# Mutating a minibinder against a Bacillales Nudix hydrolase domain-containing protein

Target sequence: MFHWKGAAGVCINENNQILMVLQAAPDEEPKWTIPSGGIEGRETYEEACIREFEEETGLTVEIVSKLQDKNGVNAQYGISYDLQYFLVEQVSGELTLQDPDDFILEIAWKSADELDSLEMSYPEDVAFLKELLVKATES

Starting binder: KTLREEYIEYAEDSLPLIQFGKKVEAKGKRPGSKDSIVNKILLSYRKILNQLDKLAKAIEEEERQ

A model of the two together, with the target as the first chain:
């Protein structure tokens, strides 16, 4: 069984929007997701989150806190996985479509209402992301 | 660290993902929409292959000079 480890970053702006990317594998319909990717080499989950966020969006971020884990098994493909979600804060950079592999087609800030209408890679994340946006307005 | 050492270290660290990606491609089936985490893993696999290709080309250029 192959075990995969990844990290995802949630960045919320002053307008209560989450930064999202429109992503497609070759011959796949494009879908929206938060910036994310697999651990490379000897990175920590946090280091992978920061690296992937910059690669996919052009923004340099720092970790604020850990939010949750998503883990499971897909027996059909013989995988287990652990995907860690972090709250991140922009330190520098500007939104740039710079993904060297050309898998990222669009970068956009999305409100809670917009999440309901997006074609999401992980539809199960919508409730979690909306809850985070509610908490951000209460602080 | 030389480019050759960087290539070897990166390939060794990535070997399980490379083996997984090759196995999925050999099956010829694309993952469906319900297999979103598998599709994310395949993107990671393709990124790894692209990085290895970049390193290989950089090594060839360095050694040509």
């Amino acid at each position: 069984m192959f075990h995969w480890k990844g990290a995802a970053g949630v960045c919320i702006n002053e307008n209560n929007q989450i930064l999202m990317v429109l992503q497609a594998a070759p011959d796949e319909e494009p879908k929206w997701t938060i910036p994310s990717g697999g651990i490379e080499g000897r990175e920590t989950y946090e280091e992978a989150c920061i690296r992937e966020f910059e690669e996919e969006t052009g923004l340099t971020v720092e970790i604020v806190s850990k939010l949750q884990d998503k883990n499971g098994v897909n027996a059909q493909y013989g995988i287990s996985y652990d995907l860690q979600y972090f709250l991140v804060e922009q330190v520098s950079g500007e939104l740039t479509l710079q993904d060297p592999d050309d898998f990222i087609l669009e970068i956009a800030w999305k409100s809670a209402d917009e999440l309901d209408s997006l074609e999401m890679s992980y539809p199960e994340d919508v409730a979690f992301l909306k809850e985070l946006l509610v908490k951000a307005t209460e602080s | 660290k030389t480019l050759r050492e960087e290539y070897i270290e990166y390939a060794e660290d990535s070997l399980p993902l490379i083996q997984f990606g090759k196995k999925v491609e050999a099956k010829g089936k694309r993952p469906g929409s319900k297999d979103s985490i598998v599709n994310k893993i395949l993107l990671s696999y393709r990124k790894i292959l692209n990085q290895l290709d970049k390193l290989a080309k950089a090594i060839e250029e360095e050694e040509r000079q």

All structures and binding outcomes here come from computation, and none has been measured.

## Step 1: R30->K, V38->F

Q: What follows from R30->K in binder helix 2 and V38->F in helix 3?

A: The pair is predicted to be neutral, so the starting design remains the parent, the best so far. K30 gives up arginine's salt bridge to target D27, while F38 meets target Y77 as valine does.

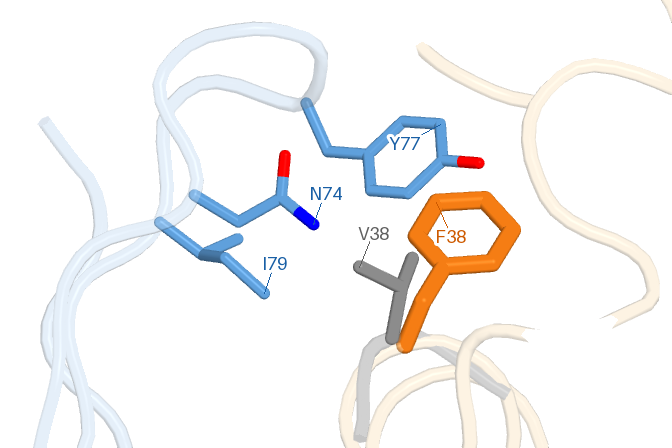
V38->F beside target N74, Y77 and I79, with the old side chain gray, the new one orange and target residues blue. Only one of the repeated predictions is pictured each time, with dashes for its possible hydrogen bonds; the discussion ignores those that don't recur across predictions.

## Step 2: P31->V, I37->Y

Q: How do P31->V in helix 2 and I37->Y in helix 3 fare?

A: Predicted binding is about the same, and neither is kept. The larger Y37 reaches target W4 and L83 in addition to Y81 and Y122, but V31 only grazes target Y77, where proline rests.

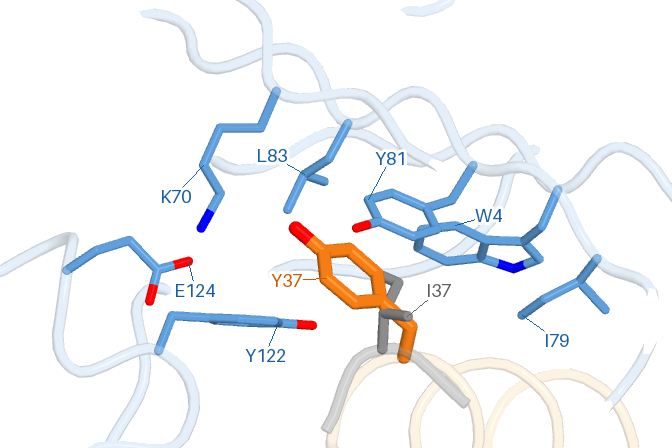
I37->Y among target W4, Y81, L83 and Y122.

## Step 3: D13->G

Q: What does D13->G do in helix 1?

A: It is predicted to be harmless, and the parent stays. Removing the side chain ends a contact with target G41, which therefore seems to contribute little.

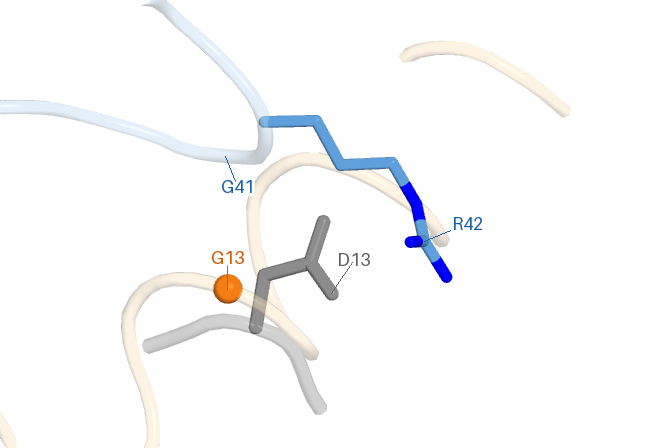
D13->G near target G41 and R42.

## Step 4: P16->I, L43->Y, R46->G

Q: What if P16->I in helix 1 joins L43->Y and R46->G in helix 3?

A: The set is predicted to be deleterious and is dropped. In the parent, P16 touches target F2, L43 lies against target Q23, A25 and F103, and R46 also meets F103. The variant cannot be placed reliably on the target, so contacts cannot explain the result. Tyrosine might crowd its site, or glycine might loosen the helix.

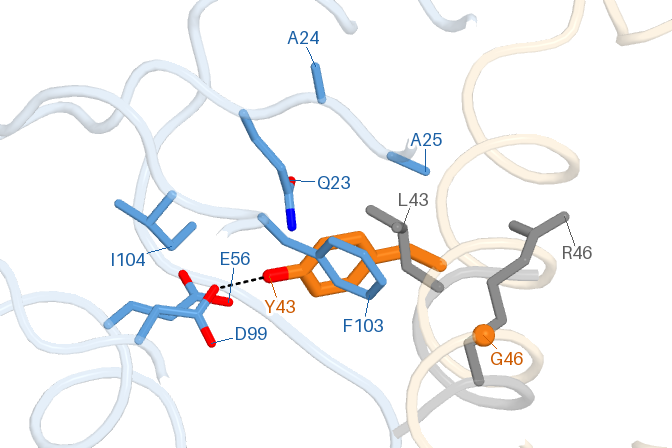
L43->Y and R46->G with target Q23, A25 and F103.

## Step 5: V38->L

Q: How does V38->L in helix 3 compare with the parent?

A: The mutation is predicted to be neutral and is not kept. The longer leucine reaches target I79 as well as Y77, while binder P16 and P31 lose their contacts with target F2 and Y77.

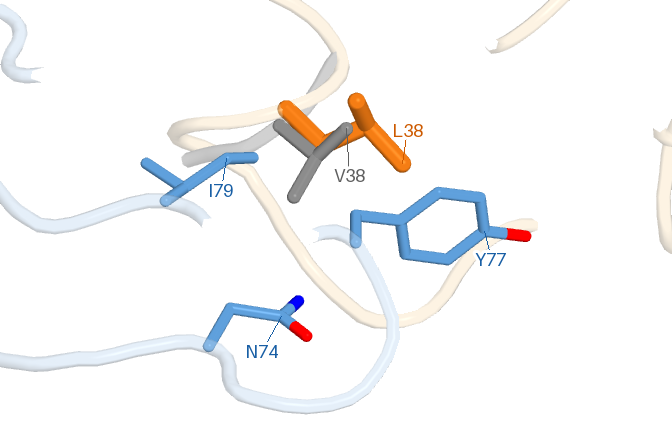
V38->L beside target N74, Y77 and I79.

## Step 6: N39->F, I41->F, N50->K

Q: What comes of N39->F, I41->F and N50->K, all in helix 3?

A: The predicted effect is negligible, leaving the parent in place. F39 trades a hydrogen bond to target E28 for contact with target Q23, A24, A25 and F103. F41 adds target F2 to W4 and I79, and K50 replaces a hydrogen bond to target D101 with a salt bridge. Binder P16, P31 and L43 lose contacts, possibly offsetting these gains.

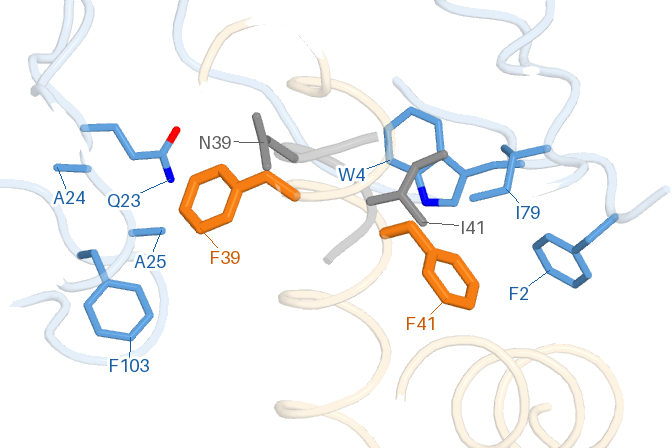
I41->F and N39->F with target F2, W4, Q23, I79 and F103.

## Step 7: R46->L, K54->Y

Q: How does helix 3 respond to R46->L and K54->Y?

A: Together they are predicted to be harmless, but are not retained. L46 still leans on target F103, suggesting this contact needs no charge. K54 only brushes target P100, and Y54 finds no lasting partner.

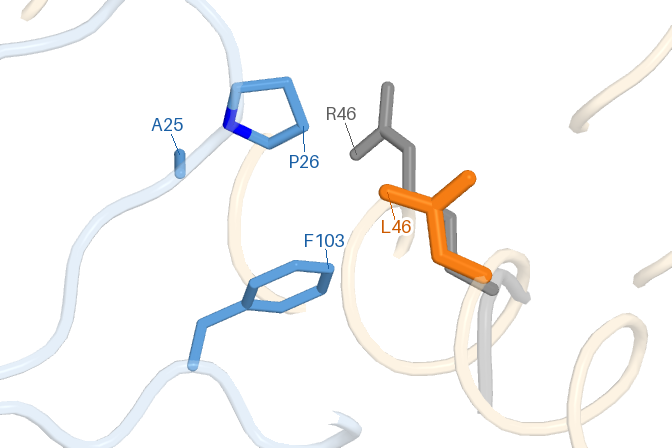
R46->L near target A25, P26 and F103.

## Step 8: F20->L, P31->F, R46->V

Q: What about F20->L, P31->F and R46->V, one in each helix?

A: This variant is predicted to bind about as well as the parent, which stays. The smaller L20 preserves hydrophobic contact with target F2 and I79, as V46 does with target F103. F31 leaves target Y77 and merely skims Q76.

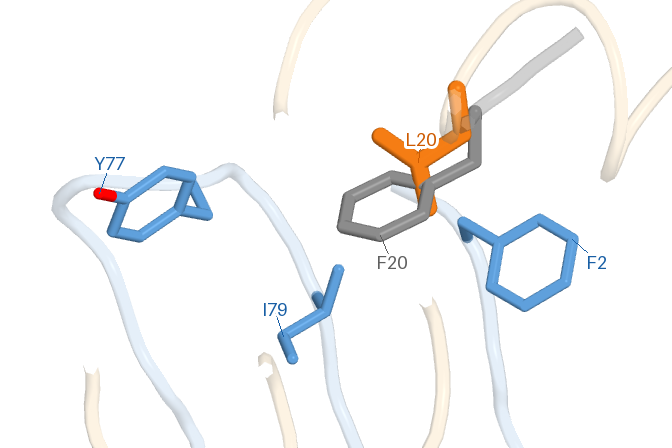
F20->L beside target F2, Y77 and I79.

## Step 9: P31->E, S36->P

Q: What happens with P31->E in helix 2 and S36->P at the start of helix 3?

A: The pair is predicted to be beneficial, giving a new parent. E31 exchanges contact with target Y77 for a hydrogen bond to target Q76. P36 loses serine's hydrogen bond to the target S121 backbone but rests against S121 and Y122. Proline often suits a helix's first turn and may steady this one, though either mutation could be responsible.

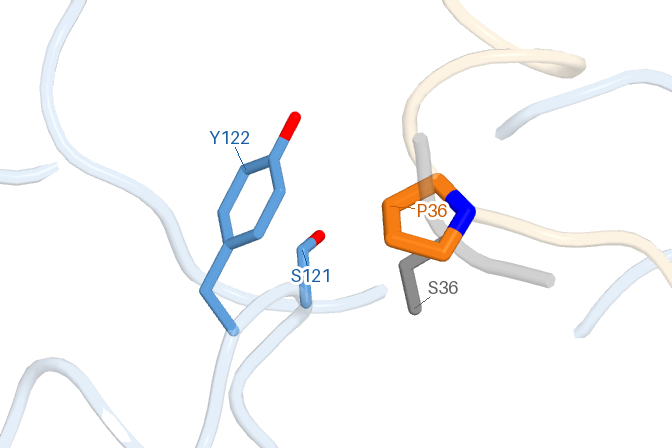
S36->P beside target S121 and Y122.

## Step 10: I41->F, Q51->R

Q: How do I41->F and Q51->R in helix 3 affect this parent?

A: The predicted effect is positive, and both are carried forward. F41 meets the same target F2, W4 and I79 as isoleucine, now with an aromatic ring. Binder R51 forms salt bridges to target E40 and E55, where glutamine has no stable partner, despite the target's own R51 nearby. Charge pairing may matter, since I41->F also appears in neutral step 6, but neither mutation is tested alone.

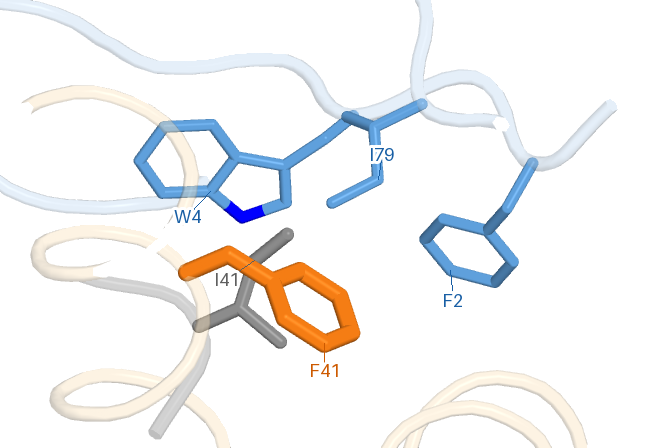
I41->F among target F2, W4 and I79.

## Step 11: S44->H

Q: What does S44->H do in helix 3?

A: The variant is predicted to bind better and becomes the parent. Serine simply touches target W4, whereas histidine hydrogen-bonds to target W4 and E40 and lies against G38. Its reach and two ring nitrogens probably suit this partly polar site.

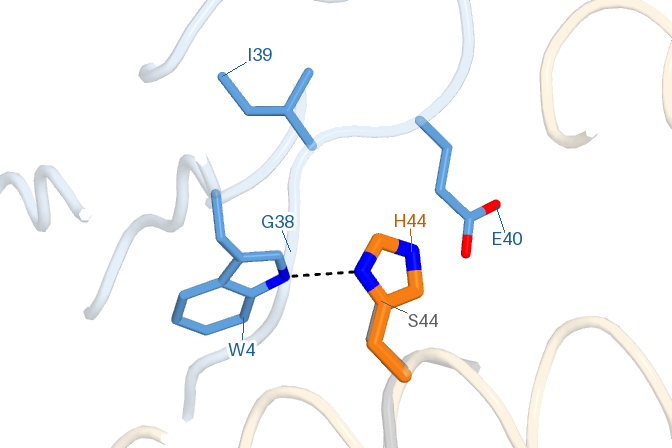
S44->H with target W4, G38, I39 and E40.

## Step 12: E31->N, H44->Y

Q: What results from E31->N in helix 2 and H44->Y in helix 3?

A: The pair is predicted to be strongly harmful and is discarded. N31 loses the hydrogen bond to target Q76. Y44 still touches target W4 and G38 and bonds to the I39 backbone, but histidine's hydrogen bonds to W4 and E40 are gone. Lost polar contacts at either position could explain the drop.

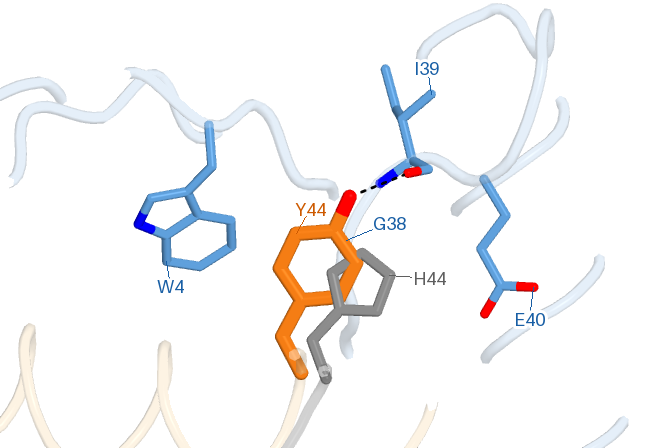
H44->Y with target W4, G38, I39 and E40.

## Step 13: S33->A, K40->E

Q: How do S33->A in helix 2 and the charge reversal K40->E in helix 3 fare?

A: They are predicted to be neutral, and the parent stands. A33 makes only faint contact with target Y77, serine's partner. The new glutamate still touches target W4 and hydrogen-bonds to Q23, but loses target S36. Positive charge appears optional here.

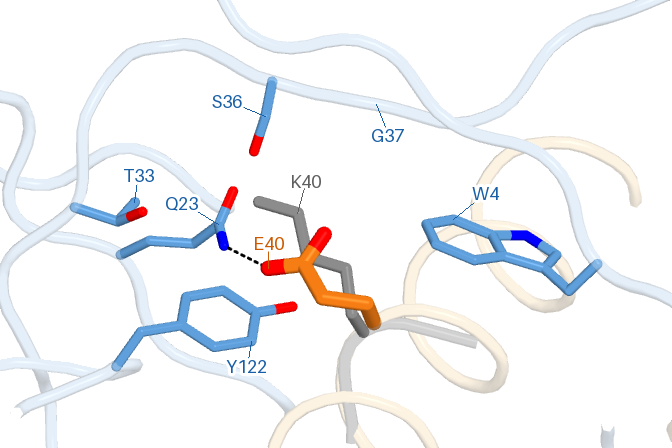
K40->E near target W4, Q23 and S36.

## Step 14: K27->R, R46->E

Q: What follows from K27->R in helix 1 and R46->E in helix 3?

A: Predicted binding hardly changes, so neither is kept. R27 hydrogen-bonds to the backbone of target Q76 and Y77, which lysine rests against, while binder E31 loses its bond to Q76. E46 forfeits salt bridges to target D27 and E28 but retains contact with F103.

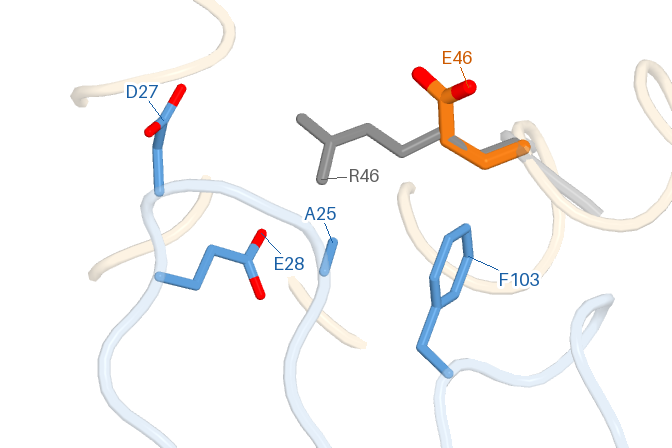
R46->E near target D27, E28 and F103.

## Step 15: K40->R, K47->E

Q: What if helix 3 carries K40->R and K47->E?

A: The combination is predicted to be neutral and is set aside. R40 keeps lysine's hydrogen bonds to target Q23 and S36. E47 loses salt bridges to target E40, E52 and E55 and sits among like charges. The contacts do not explain why this is tolerated.

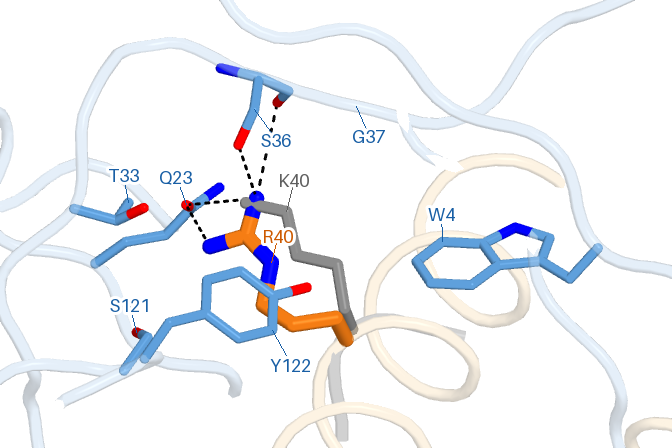
K40->R among target W4, Q23, S36 and Y122.

## Step 16: R46->Y

Q: What is the effect of R46->Y in helix 3?

A: It is predicted to be harmless, and the parent is unchanged. Tyrosine lies against target P26 and F103 without arginine's salt bridges to target D27 and E28, again suggesting that those are dispensable.

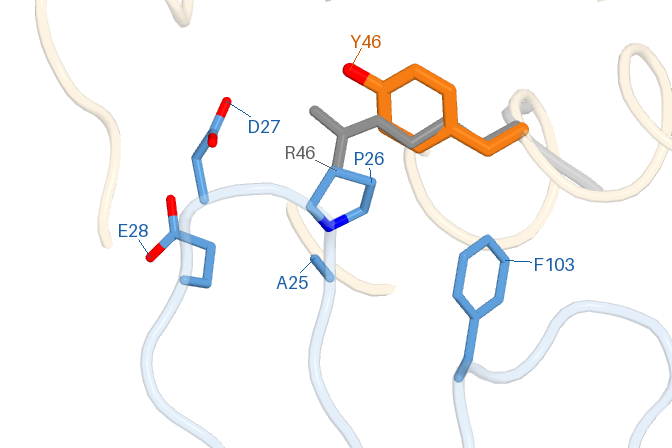
R46->Y beside target P26, D27, E28 and F103.

## Step 17: I37->V

Q: How does I37->V in helix 3 compare?

A: Valine is predicted to be neutral and is not adopted. Though a carbon smaller, it still meets target Y81 and Y122 and also touches W4. As in step 2, this aromatic patch seems to accept different sizes.

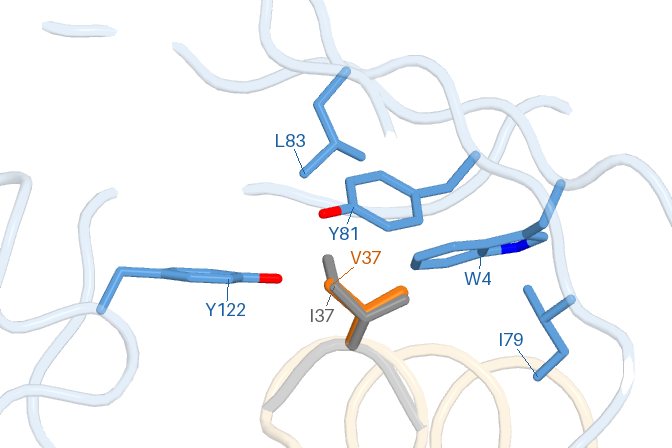
I37->V among target W4, Y81 and Y122.

## Step 18: F20->H, K40->A, K54->R

Q: What comes of F20->H in helix 1 with K40->A and K54->R in helix 3?

A: The set is predicted to be helpful and is kept. H20 stays against target F2 and G78, trading contact with I79 for backbone hydrogen bonds to Y77 and G78 that phenylalanine's ring cannot make. A40 retains only target W4. R54 replaces a hydrogen bond to the target P100 backbone with contact on P100 and a salt bridge to D101. The new polar contacts may contribute, but no mutation is isolated.

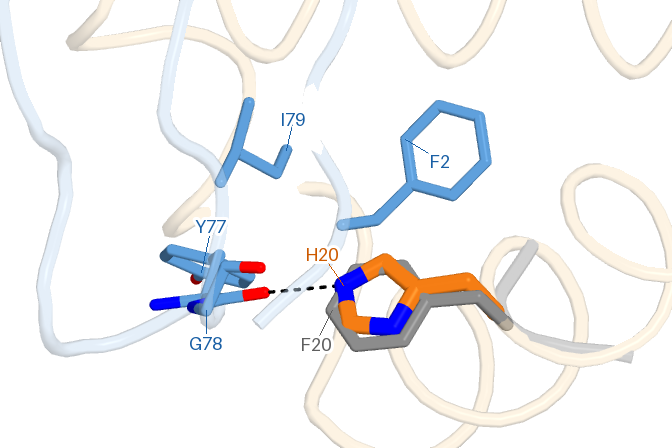
F20->H beside target F2, Y77, G78 and I79.

## The resulting design

The best design carries F20->H, P31->E, S36->P, K40->A, I41->F, S44->H, Q51->R and K54->R. It is predicted to bind far better than the start, with a confidently modelled interface.

Final binder: KTLREEYIEYAEDSLPLIQHGKKVEAKGKREGSKDPIVNAFLLHYRKILNRLDRLAKAIEEEERQ

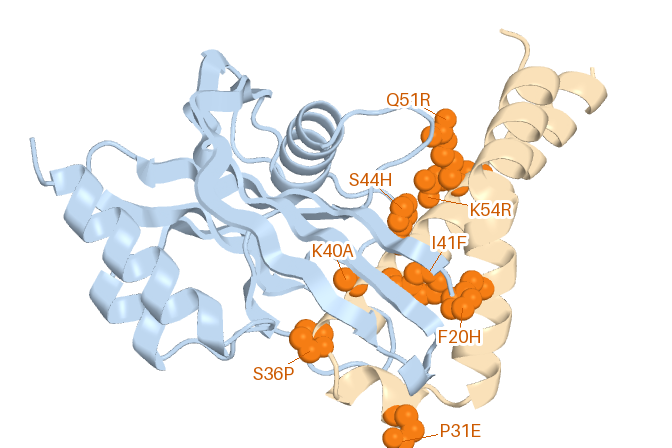
The final complex, with the target pale blue, the binder pale orange and side chains that differ from the start as orange spheres.

## What this target wants

The predictions favor a hydrophobic face on binder helix 3: I37 against target Y81 and Y122, V38 against Y77, F41 against F2, W4 and I79, and L43 against A25 and F103. Histidine at binder position 44, hydrogen-bonding to target W4 and E40, has the clearest individual support.

In combinations, they also favor binder P36 with E31, R51 with F41, and a hydrogen-bonding ring at 20 with a small A40 and with R54 facing acidic target D101. Binder positions 13, 37, 38, 40 and 46 appear tolerant.

The predictions argue against E31->N with H44->Y, and against combining P16->I, L43->Y and R46->G. Both sets put tyrosine midway along the binding face of helix 3, a reason for caution, although neither isolates it.